Minibinder edits against a Planctomycetota globin domain

The target is a globin domain-containing protein from Planctomycetota, possibly just one domain of it.

Target sequence: MSPNEIELVQASWRHASPIADTVVRLFYRRLFERAPEVRERFHTSMSEQGDHLIGAVEELLSRLDQGDAVSGMVLSEQSFADRGEEVADAWLWALEQEIGRCASEGARNAWRRAIQSDAGVAFKLVALGEVELVGA

Starting binder sequence: SVEEEFEEIIEMGEEAIEEIEEAEESGEELTEELEELVEDFIRRAYDFMRRNKDREKARKLSRLIVHLLVVLLRYLKALARRRARRRR

Modelled complex:
Amino acid sequence: MSPNEIELVQASWRHASPIADTVVRLFYRRLFERAPEVRERFHTSMSEQGDHLIGAVEELLSRLDQGDAVSGMVLSEQSFADRGEEVADAWLWALEQEIGRCASEGARNAWRRAIQSDAGVAFKLVALGEVELVGA
Amino acid sequence: SVEEEFEEIIEMGEEAIEEIEEAEESGEELTEELEELVEDFIRRAYDFMRRNKDREKARKLSRLIVHLLVVLLRYLKALARRRARRRR
Repeated sequence: MSPNEIELVQASWRHASPIADTVVRLFYRRLFERAPEVRERFHTSMSEQGDHLIGAVEELLSRLDQGDAVSGMVLSEQSFADRGEEVADAWLWALEQEIGRCASEGARNAWRRAIQSDAGVAFKLVALGEVELVGA
Repeated sequence: SVEEEFEEIIEMGEEAIEEIEEAEESGEELTEELEELVEDFIRRAYDFMRRNKDREKARKLSRLIVHLLVVLLRYLKALARRRARRRR
């Protein structure tokens, strides 16, 4: 990602992070509206899952300037690809609800590129409850 | 103690990351022991977070989980490339 794209993503999170709990709550409300089957994957409370997702997005943001390999994902399962788009859509929707006018088209495009990175795949796995299933 | 358990879980995740990075460099497949370490780390991290409502520790464990996943994805991509070249 370019330095300008990295700044757009980081700036939008600086605006959203004081209300991160609300952003995450809206994210899961939207995600479960669009993909209700995902709800059944969680064994933690949604409050606890919210803390997980905040940690996951913080790690994603710390890796935006690293030369992570662009897509070429070993996880090419079609259902994961479809759910991954819904995760990205729900995340951007939630940000737009809370930071509105600060969510420019440029910022939205930069977020989609961040979510397509290897760290973005990891973020989506956490968001979908896929990591918890491995430990179960 | 809670602090001791947290640090043990962190050390498990850090060790798993290091071992995956070494396997990537050497071109070796992951051992069953390393796969079990990864699974055990994830299980213990989620169990710990479920039992302990410390938000800071939960975020730190989540960051470590994402770090492990990134390293694992990088390894799997490297392994797939090596296997493709060997088959020709």

All structures and effects on binding here are a prediction model's estimates, and none is measured.

With Tyr46Arg and Lys77Arg, the binder is predicted to grip the target less well than the starting sequence does. Tyr46, in the binder's second helix, lies against the target's His52, Val131 and Glu132, whereas arginine forms a salt bridge with the target's Glu48 instead. Lys77, in the third helix, pairs with the target's Asp118, while its replacement rests on the target's Val70, Ser71 and Gly72. The binder's Ile42, Arg43 and Arg50 also lose contacts near the target's C-terminus. New contacts elsewhere apparently fail to compensate, though neither edit can be blamed alone. The starting design remains the parent sequence.

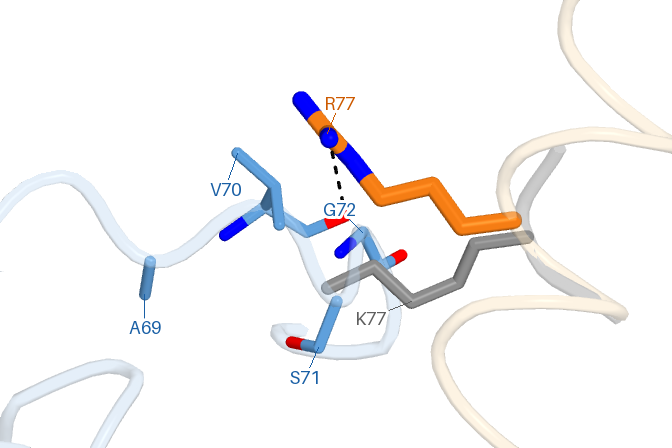
Lys77Arg near the target's Ala69, Val70, Ser71 and Gly72, with the old binder laid onto the new pose, the old side chain in gray, the new in orange and target residues in blue. In every panel, a dashed line is a polar contact in that particular model; the text goes by what most predictions agree on, which may be fewer bonds.

Per the model, Arg50Lys with Arg63Glu probably lowers affinity a great deal. In the parent sequence, Arg50 of the second helix forms a salt bridge with the target's Glu132, and Arg63 of the third lies over the target's Gly55 and pairs with its Glu59. The mutant cannot be placed reliably on the target. Lysine keeps the positive charge, but glutamate puts an acid beside an acid, making it the likelier culprit. Both edits are dropped.

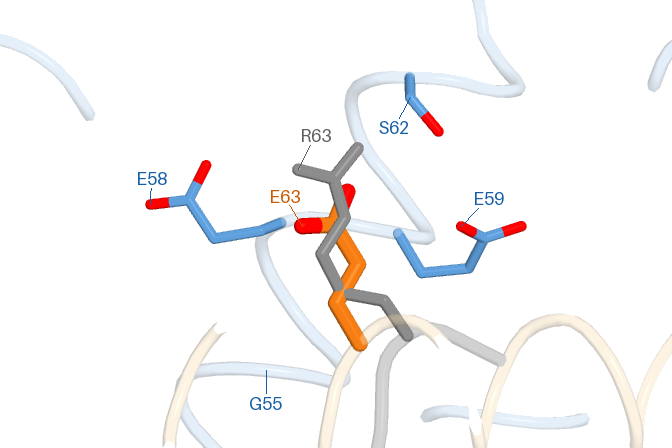
Arg63Glu beside the target's Gly55, Glu58, Glu59 and Ser62.

Arg63Thr on its own is predicted to be highly unfavorable, and is not kept. Again no dependable complex emerges. Threonine brings no repelling charge, so losing the arginine seems harmful in itself. A short, neutral side chain probably can neither cover the target's Gly55 nor reach the acidic patch around its Glu59.

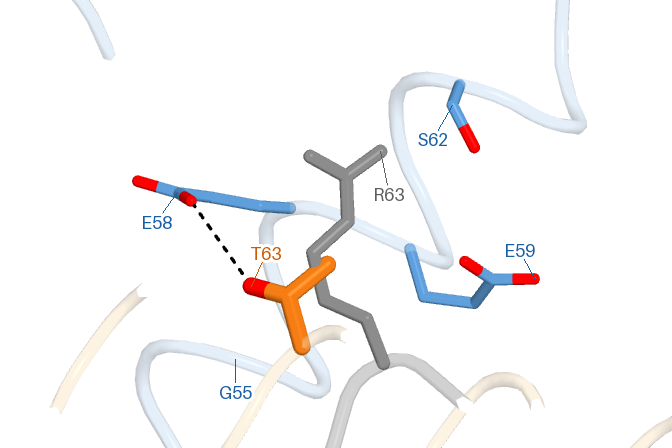
Arg63Thr beside the target's Gly55, Glu58, Glu59 and Ser62.

For Leu73Tyr, the predicted outcome is a large loss of affinity. The binder's Leu73, in the third helix, nestles against the target's Leu75 and Val121. With tyrosine, the model finds no convincing binding arrangement. The rigid ring and its hydroxyl may be too much for a nonpolar spot that suits leucine, so Leu73 stays.

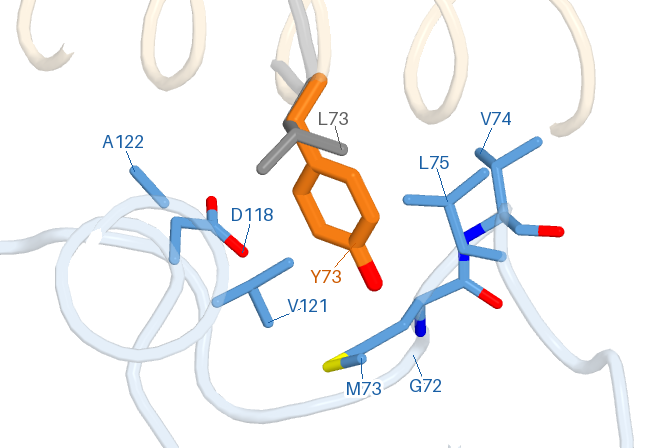
Leu73Tyr, laid onto the earlier design's pose, near the target's Val74, Leu75, Asp118, Val121 and Ala122.

The call on Ile42Gly is that modelled binding is greatly weakened relative to the parent sequence. Ile42 extends from the binder's second helix onto the target's Val131 and Val134, and the mutant's position on the target is uncertain. Glycine removes that hydrophobic surface and tends to loosen a helix, and either effect could explain the loss. The edit is discarded.

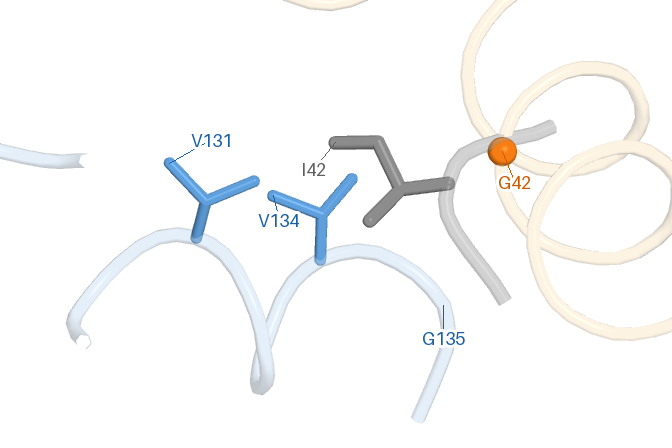
Ile42Gly opposite the target's Val131, Val134 and Gly135.

Next to the parent sequence, the mutant with Glu39Arg and Val66Phe is expected to bind far worse. The binder's Glu39, in the second helix, only grazes the target's Val134 and Gly135. Its Val66, in the third, sits against the target's Ala56, Glu59 and Ala122. No reliable complex is predicted. A phenyl ring could well crowd this close contact between helices, though the charge reversal may contribute. Neither edit is retained.

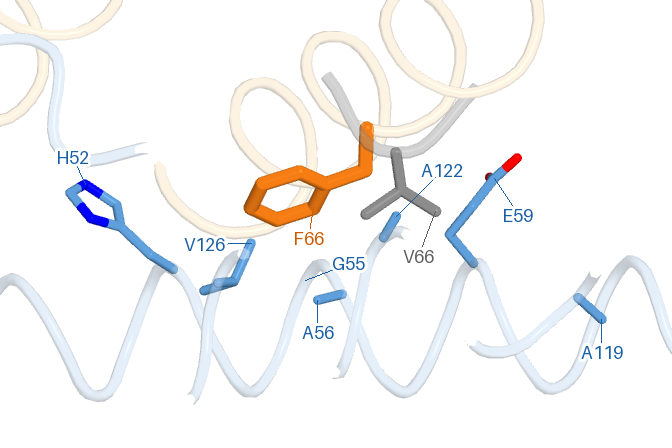
Val66Phe among the target's His52, Gly55, Ala56, Glu59, Ala119, Ala122 and Val126.

With Arg43Lys and Val66Ala, the binder's predicted grip is much poorer. Arg43, in the second helix, rests on the target's Gly135, while lysine makes no lasting contact. Ala66 still meets the target's Ala56 and Glu59 but falls short of Ala122. The binder's Ile42 also leaves the target's Val131, and its Arg50 loses the salt bridge to Glu132. Valine may be the size that fits here, but both substitutions for it come with another edit. The parent sequence is unchanged.

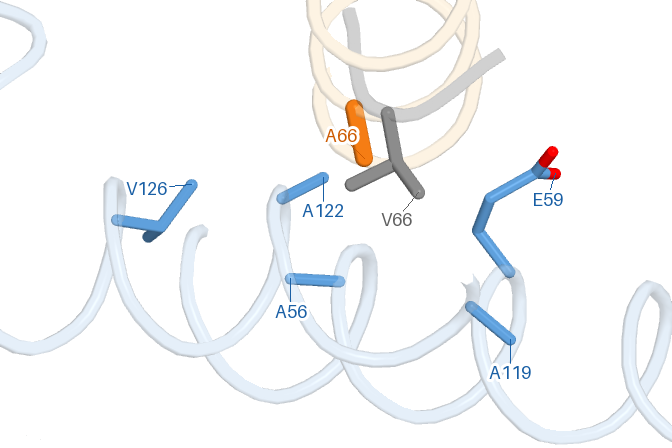
Val66Ala near the target's Ala56, Glu59, Ala119, Ala122 and Val126.

According to the model, Arg59Gln with Leu73Lys probably cuts affinity sharply. The binder's Arg59, in the third helix, lies along the target's Ile54 and Gly55, and the mutant has no trustworthy placement. Lysine brings a charge to the nonpolar site at the target's Leu75 and Val121, which would fit a preference for leucine over both lysine and tyrosine. Losing Arg59 may matter too, and both edits are set aside.

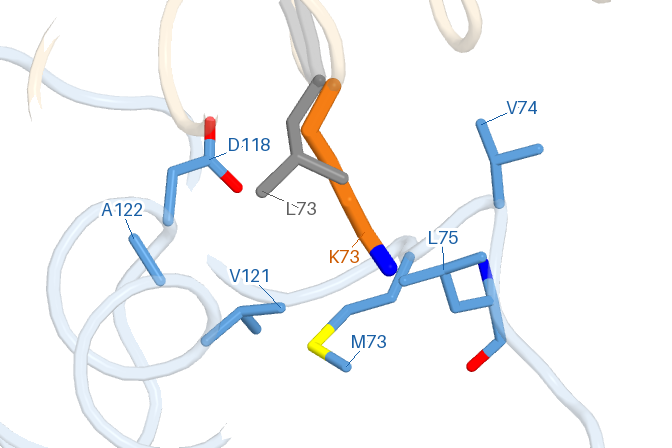
Leu73Lys, laid onto the earlier design's pose, near the target's Val74, Leu75, Asp118, Val121 and Ala122.

Ala58Ser is predicted to be highly favorable. Ala58, early in the binder's third helix, just brushes the target's Asp51, and serine lightly touches both Asp51 and His52. The neighboring Arg59 of the binder shifts its packing from the target's Gly55 to Asp51. A small hydroxyl plausibly suits these polar surroundings, but the contacts do not explain so large a gain. This mutant becomes the parent sequence.

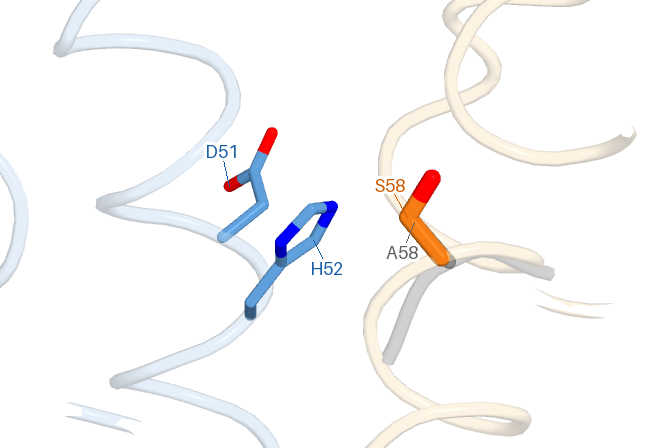
Ala58Ser next to the target's Asp51 and His52.

For Asp54Gly with Ser62Gly, the prediction is a gain of affinity. Asp54, in the loop before the binder's third helix, has no stable contact, whereas Gly54 makes a backbone hydrogen bond with the target's Glu48. Ser62, within that helix, hydrogen-bonds to the backbone of the target's His52 and Ala56 and lies against His52 and Gly55. Gly62 has a backbone hydrogen bond with His52.

Elsewhere, the binder's Tyr46 and Ser58 gain hydrogen bonds to the target's His52 and Glu48 respectively, and its Arg50 reaches the target's His43. The salt bridges from the binder's Lys53 to Glu48 and from its Arg63 to Glu59 are lost. The glycines may allow a closer fit while removing an acid near the target's Glu48, but their shares cannot be separated. Both join Ser58 in the parent sequence.

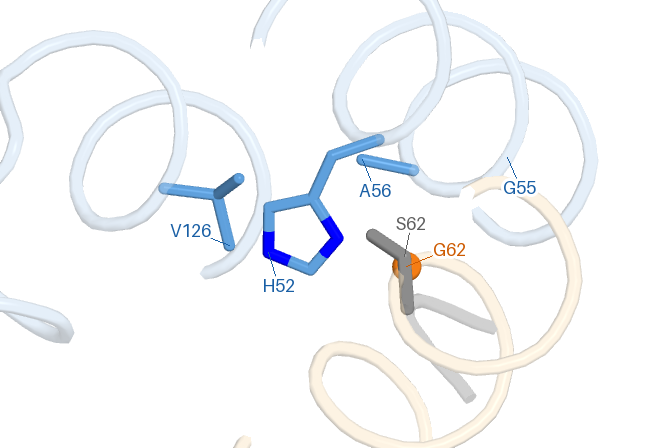
Ser62Gly facing the target's His52, Gly55, Ala56 and Val126.

His67Asp leaves modelled binding much weaker than that of the new parent sequence. His67, in the binder's third helix, leans on the target's Arg63 and hydrogen-bonds to it. Aspartate might seem a natural partner for arginine, yet the model cannot settle on a complex. It lacks the ring's packing surface and may be repelled by the target's nearby Glu59. His67 is retained.

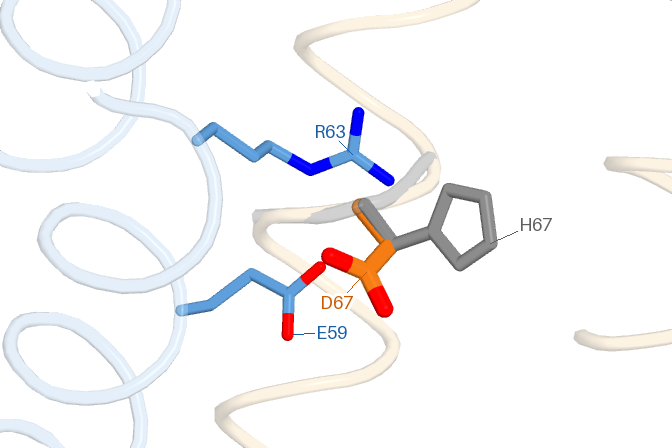
His67Asp, laid onto the earlier design's pose, by the target's Glu59 and Arg63.

Compared with the parent sequence, the Ile65Gln mutant is expected to bind far worse. Ile65, in the binder's third helix, touches the target's Val131. Glutamine touches both Val126 and Val131, but places a polar amide against nonpolar side chains. The interface seems to shift: the binder's Ile42 and Arg43 leave the target's Val131 and Gly135, and Tyr46 loses its hydrogen bond to His52. The binder's Glu14 pairs with the target's Arg63 but also nears the like-charged Glu59. The edit is dropped.

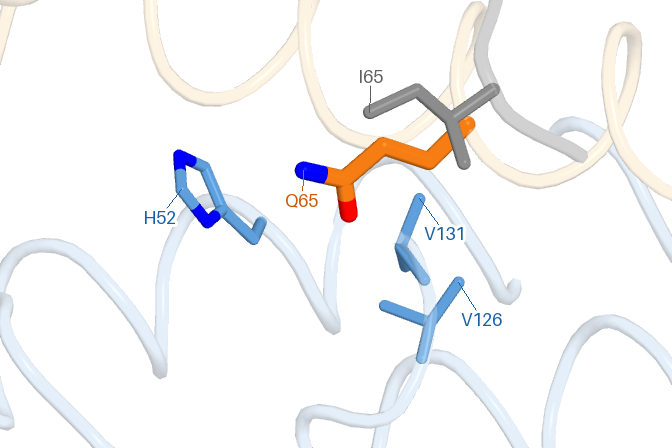
Ile65Gln near the target's His52, Val126 and Val131.

With Glu35Met, the binder is predicted to grip the target about as well as before. Neither side chain at this position in the second helix makes sustained contact with the target, which probably explains why swapping an acid for a nonpolar residue matters so little. The parent sequence keeps Glu35.

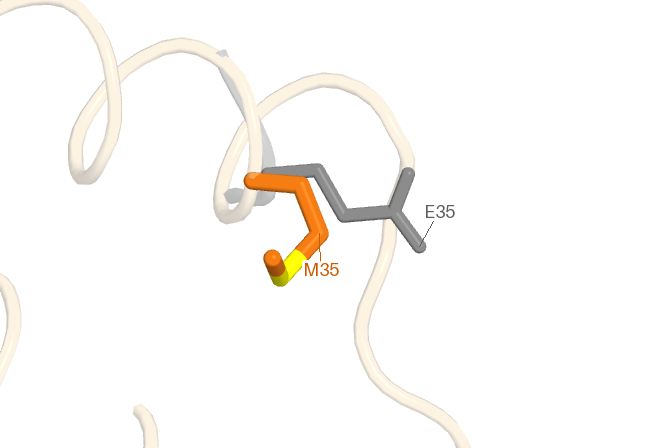
Glu35Met, with no target residue close enough to be drawn.

Per the model, Glu35Met together with Arg55Lys probably leaves affinity about the same. Met35 again stays clear of the target. Arg55, at the start of the binder's third helix, forms salt bridges with the target's Asp21 and Asp51 and lies against Asp51, and lysine does likewise. Either long, positive side chain appears to serve. Neither edit is carried forward.

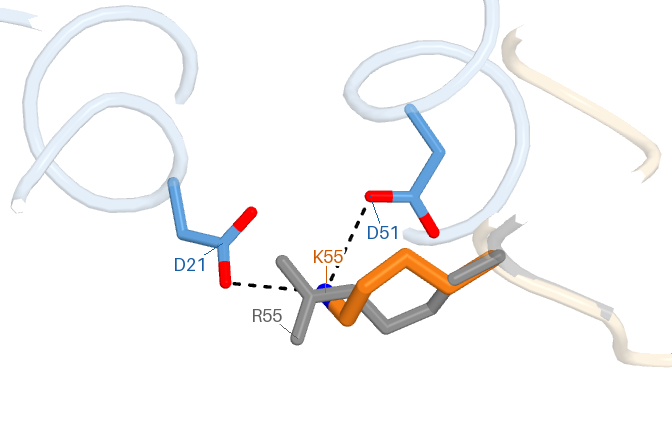
Arg55Lys by the target's Asp21 and Asp51.

Glu25Ala with Ile65Gln is predicted to be strongly unfavorable. Position 25, in the binder's first helix, holds no lasting target contact with either residue. Gln65 still meets the target's Val131, but the binder's Ile42, Arg43 and Tyr46 suffer the same losses as with Ile65Gln alone. The glutamine is therefore probably responsible, and the mutant is discarded.

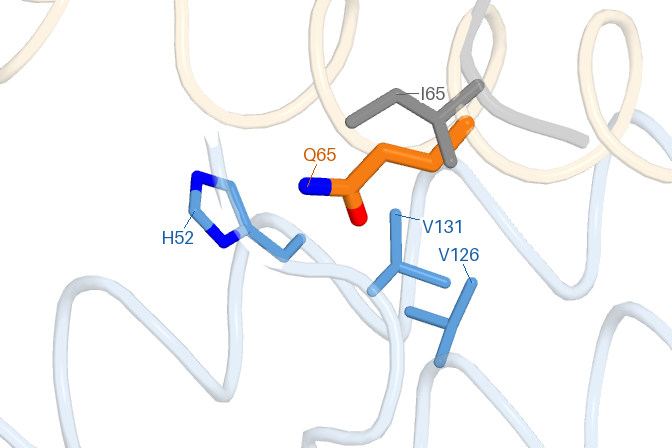
Ile65Gln, in the mutant that also carries Glu25Ala, near the target's His52, Val126 and Val131.

For Lys53Pro, the predicted outcome is essentially no change in affinity. Lys53, in the loop between the binder's second and third helices, rests against the target's Glu48, and so does proline. The lysine's salt bridge is already absent in the parent sequence, so its charge probably adds little. The edit is not adopted.

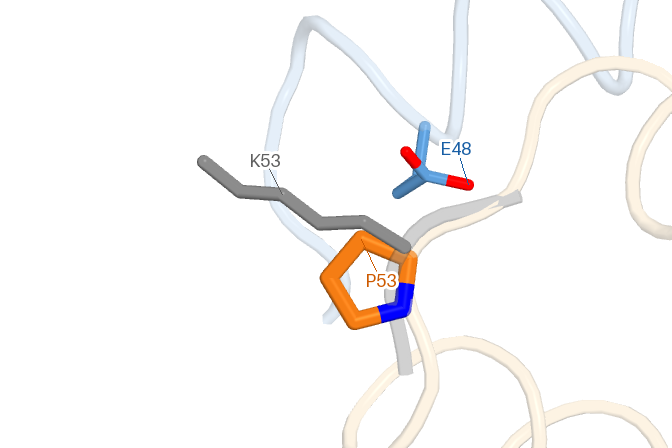
Lys53Pro beside the target's Glu48.

The call on Arg55Glu is a severe weakening of modelled binding. The arginine pairs with the target's Asp21 and Asp51, and with glutamate no credible complex is found. An acid here would face repulsion from both aspartates. Since lysine is tolerated, positive charge seems to be what counts. Arg55 stays.

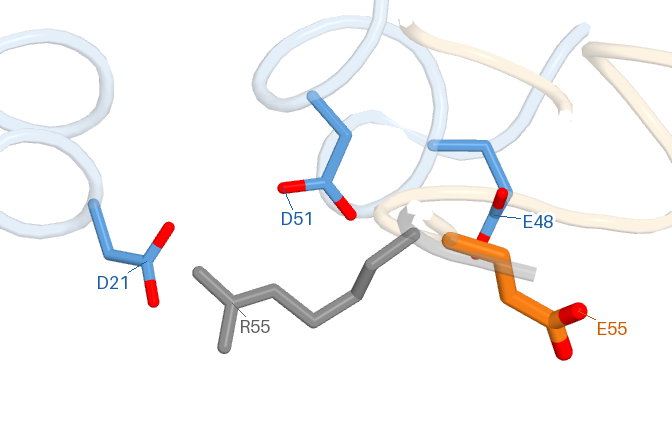
Arg55Glu, laid onto the earlier design's pose, near the target's Asp21, Glu48 and Asp51.

Next to the parent sequence, the Leu69Ile mutant is expected to bind about equally well. Leu69, in the binder's third helix, sits on the target's Ala122. Isoleucine keeps that contact and adds the target's Leu125, while the binder's Lys77 comes to touch the target's Ser71. The site seems to accept either hydrophobic shape, and the added contacts bring no evident benefit. Leu69 is kept.

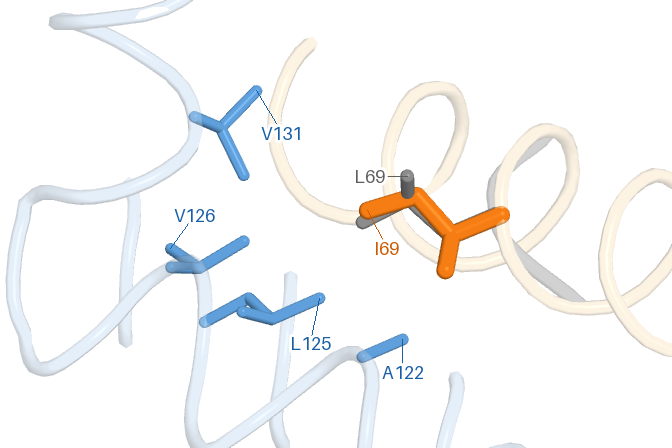
Leu69Ile near the target's Ala122, Leu125, Val126 and Val131.

The best design overall carries Asp54Gly, Ala58Ser and Ser62Gly. It has a confidently modelled interface and is predicted to bind far better than the starting design.

Final binder sequence: SVEEEFEEIIEMGEEAIEEIEEAEESGEELTEELEELVEDFIRRAYDFMRRNKGREKSRKLGRLIVHLLVVLLRYLKALARRRARRRR

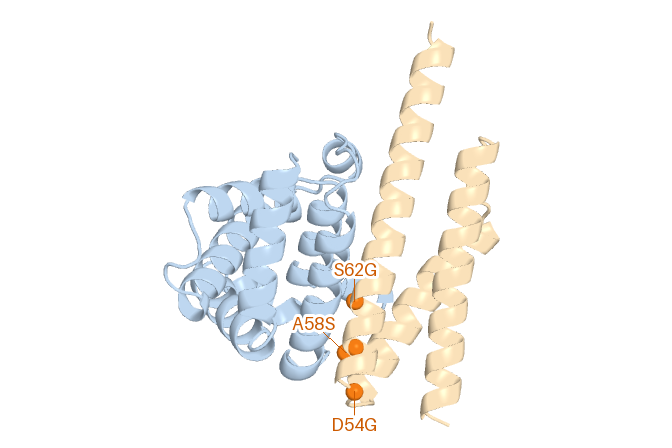
The whole final complex, with the target in pale blue, the binder in pale orange and the side chains that differ from the start as orange spheres.

Against this target, the predictions favor an interface carried by the binder's second and third helices and the loop between them. Its hydrophobic part calls for medium-sized aliphatic side chains: Ile42 and Ile65 on the target's Val131, leucine or isoleucine at 69 on Ala122, and Leu73 by Val121. The binder's Val66 and Tyr46 also look worth keeping, though they are only tested alongside other edits.

At the target's acidic patches, the predictions favor long, positive side chains: arginine or lysine at binder position 55 for Asp21 and Asp51, and arginine at 63, which lies against Glu59 and pairs with Glu58 in the final model. The binder's His67 suits the target's Arg63. Along the target's helix from Glu48 to Ala56, small residues are preferred, namely Ser58 and, as a pair, Gly54 and Gly62. Binder positions 35 and 53 tolerate the replacements tried.

The predictions disfavor acids at binder positions 55 and 67, and probably 63. They also argue against a short side chain at 63, glycine at 42, a polar amide at 65, and a bulky ring or, less certainly, a charge at 73.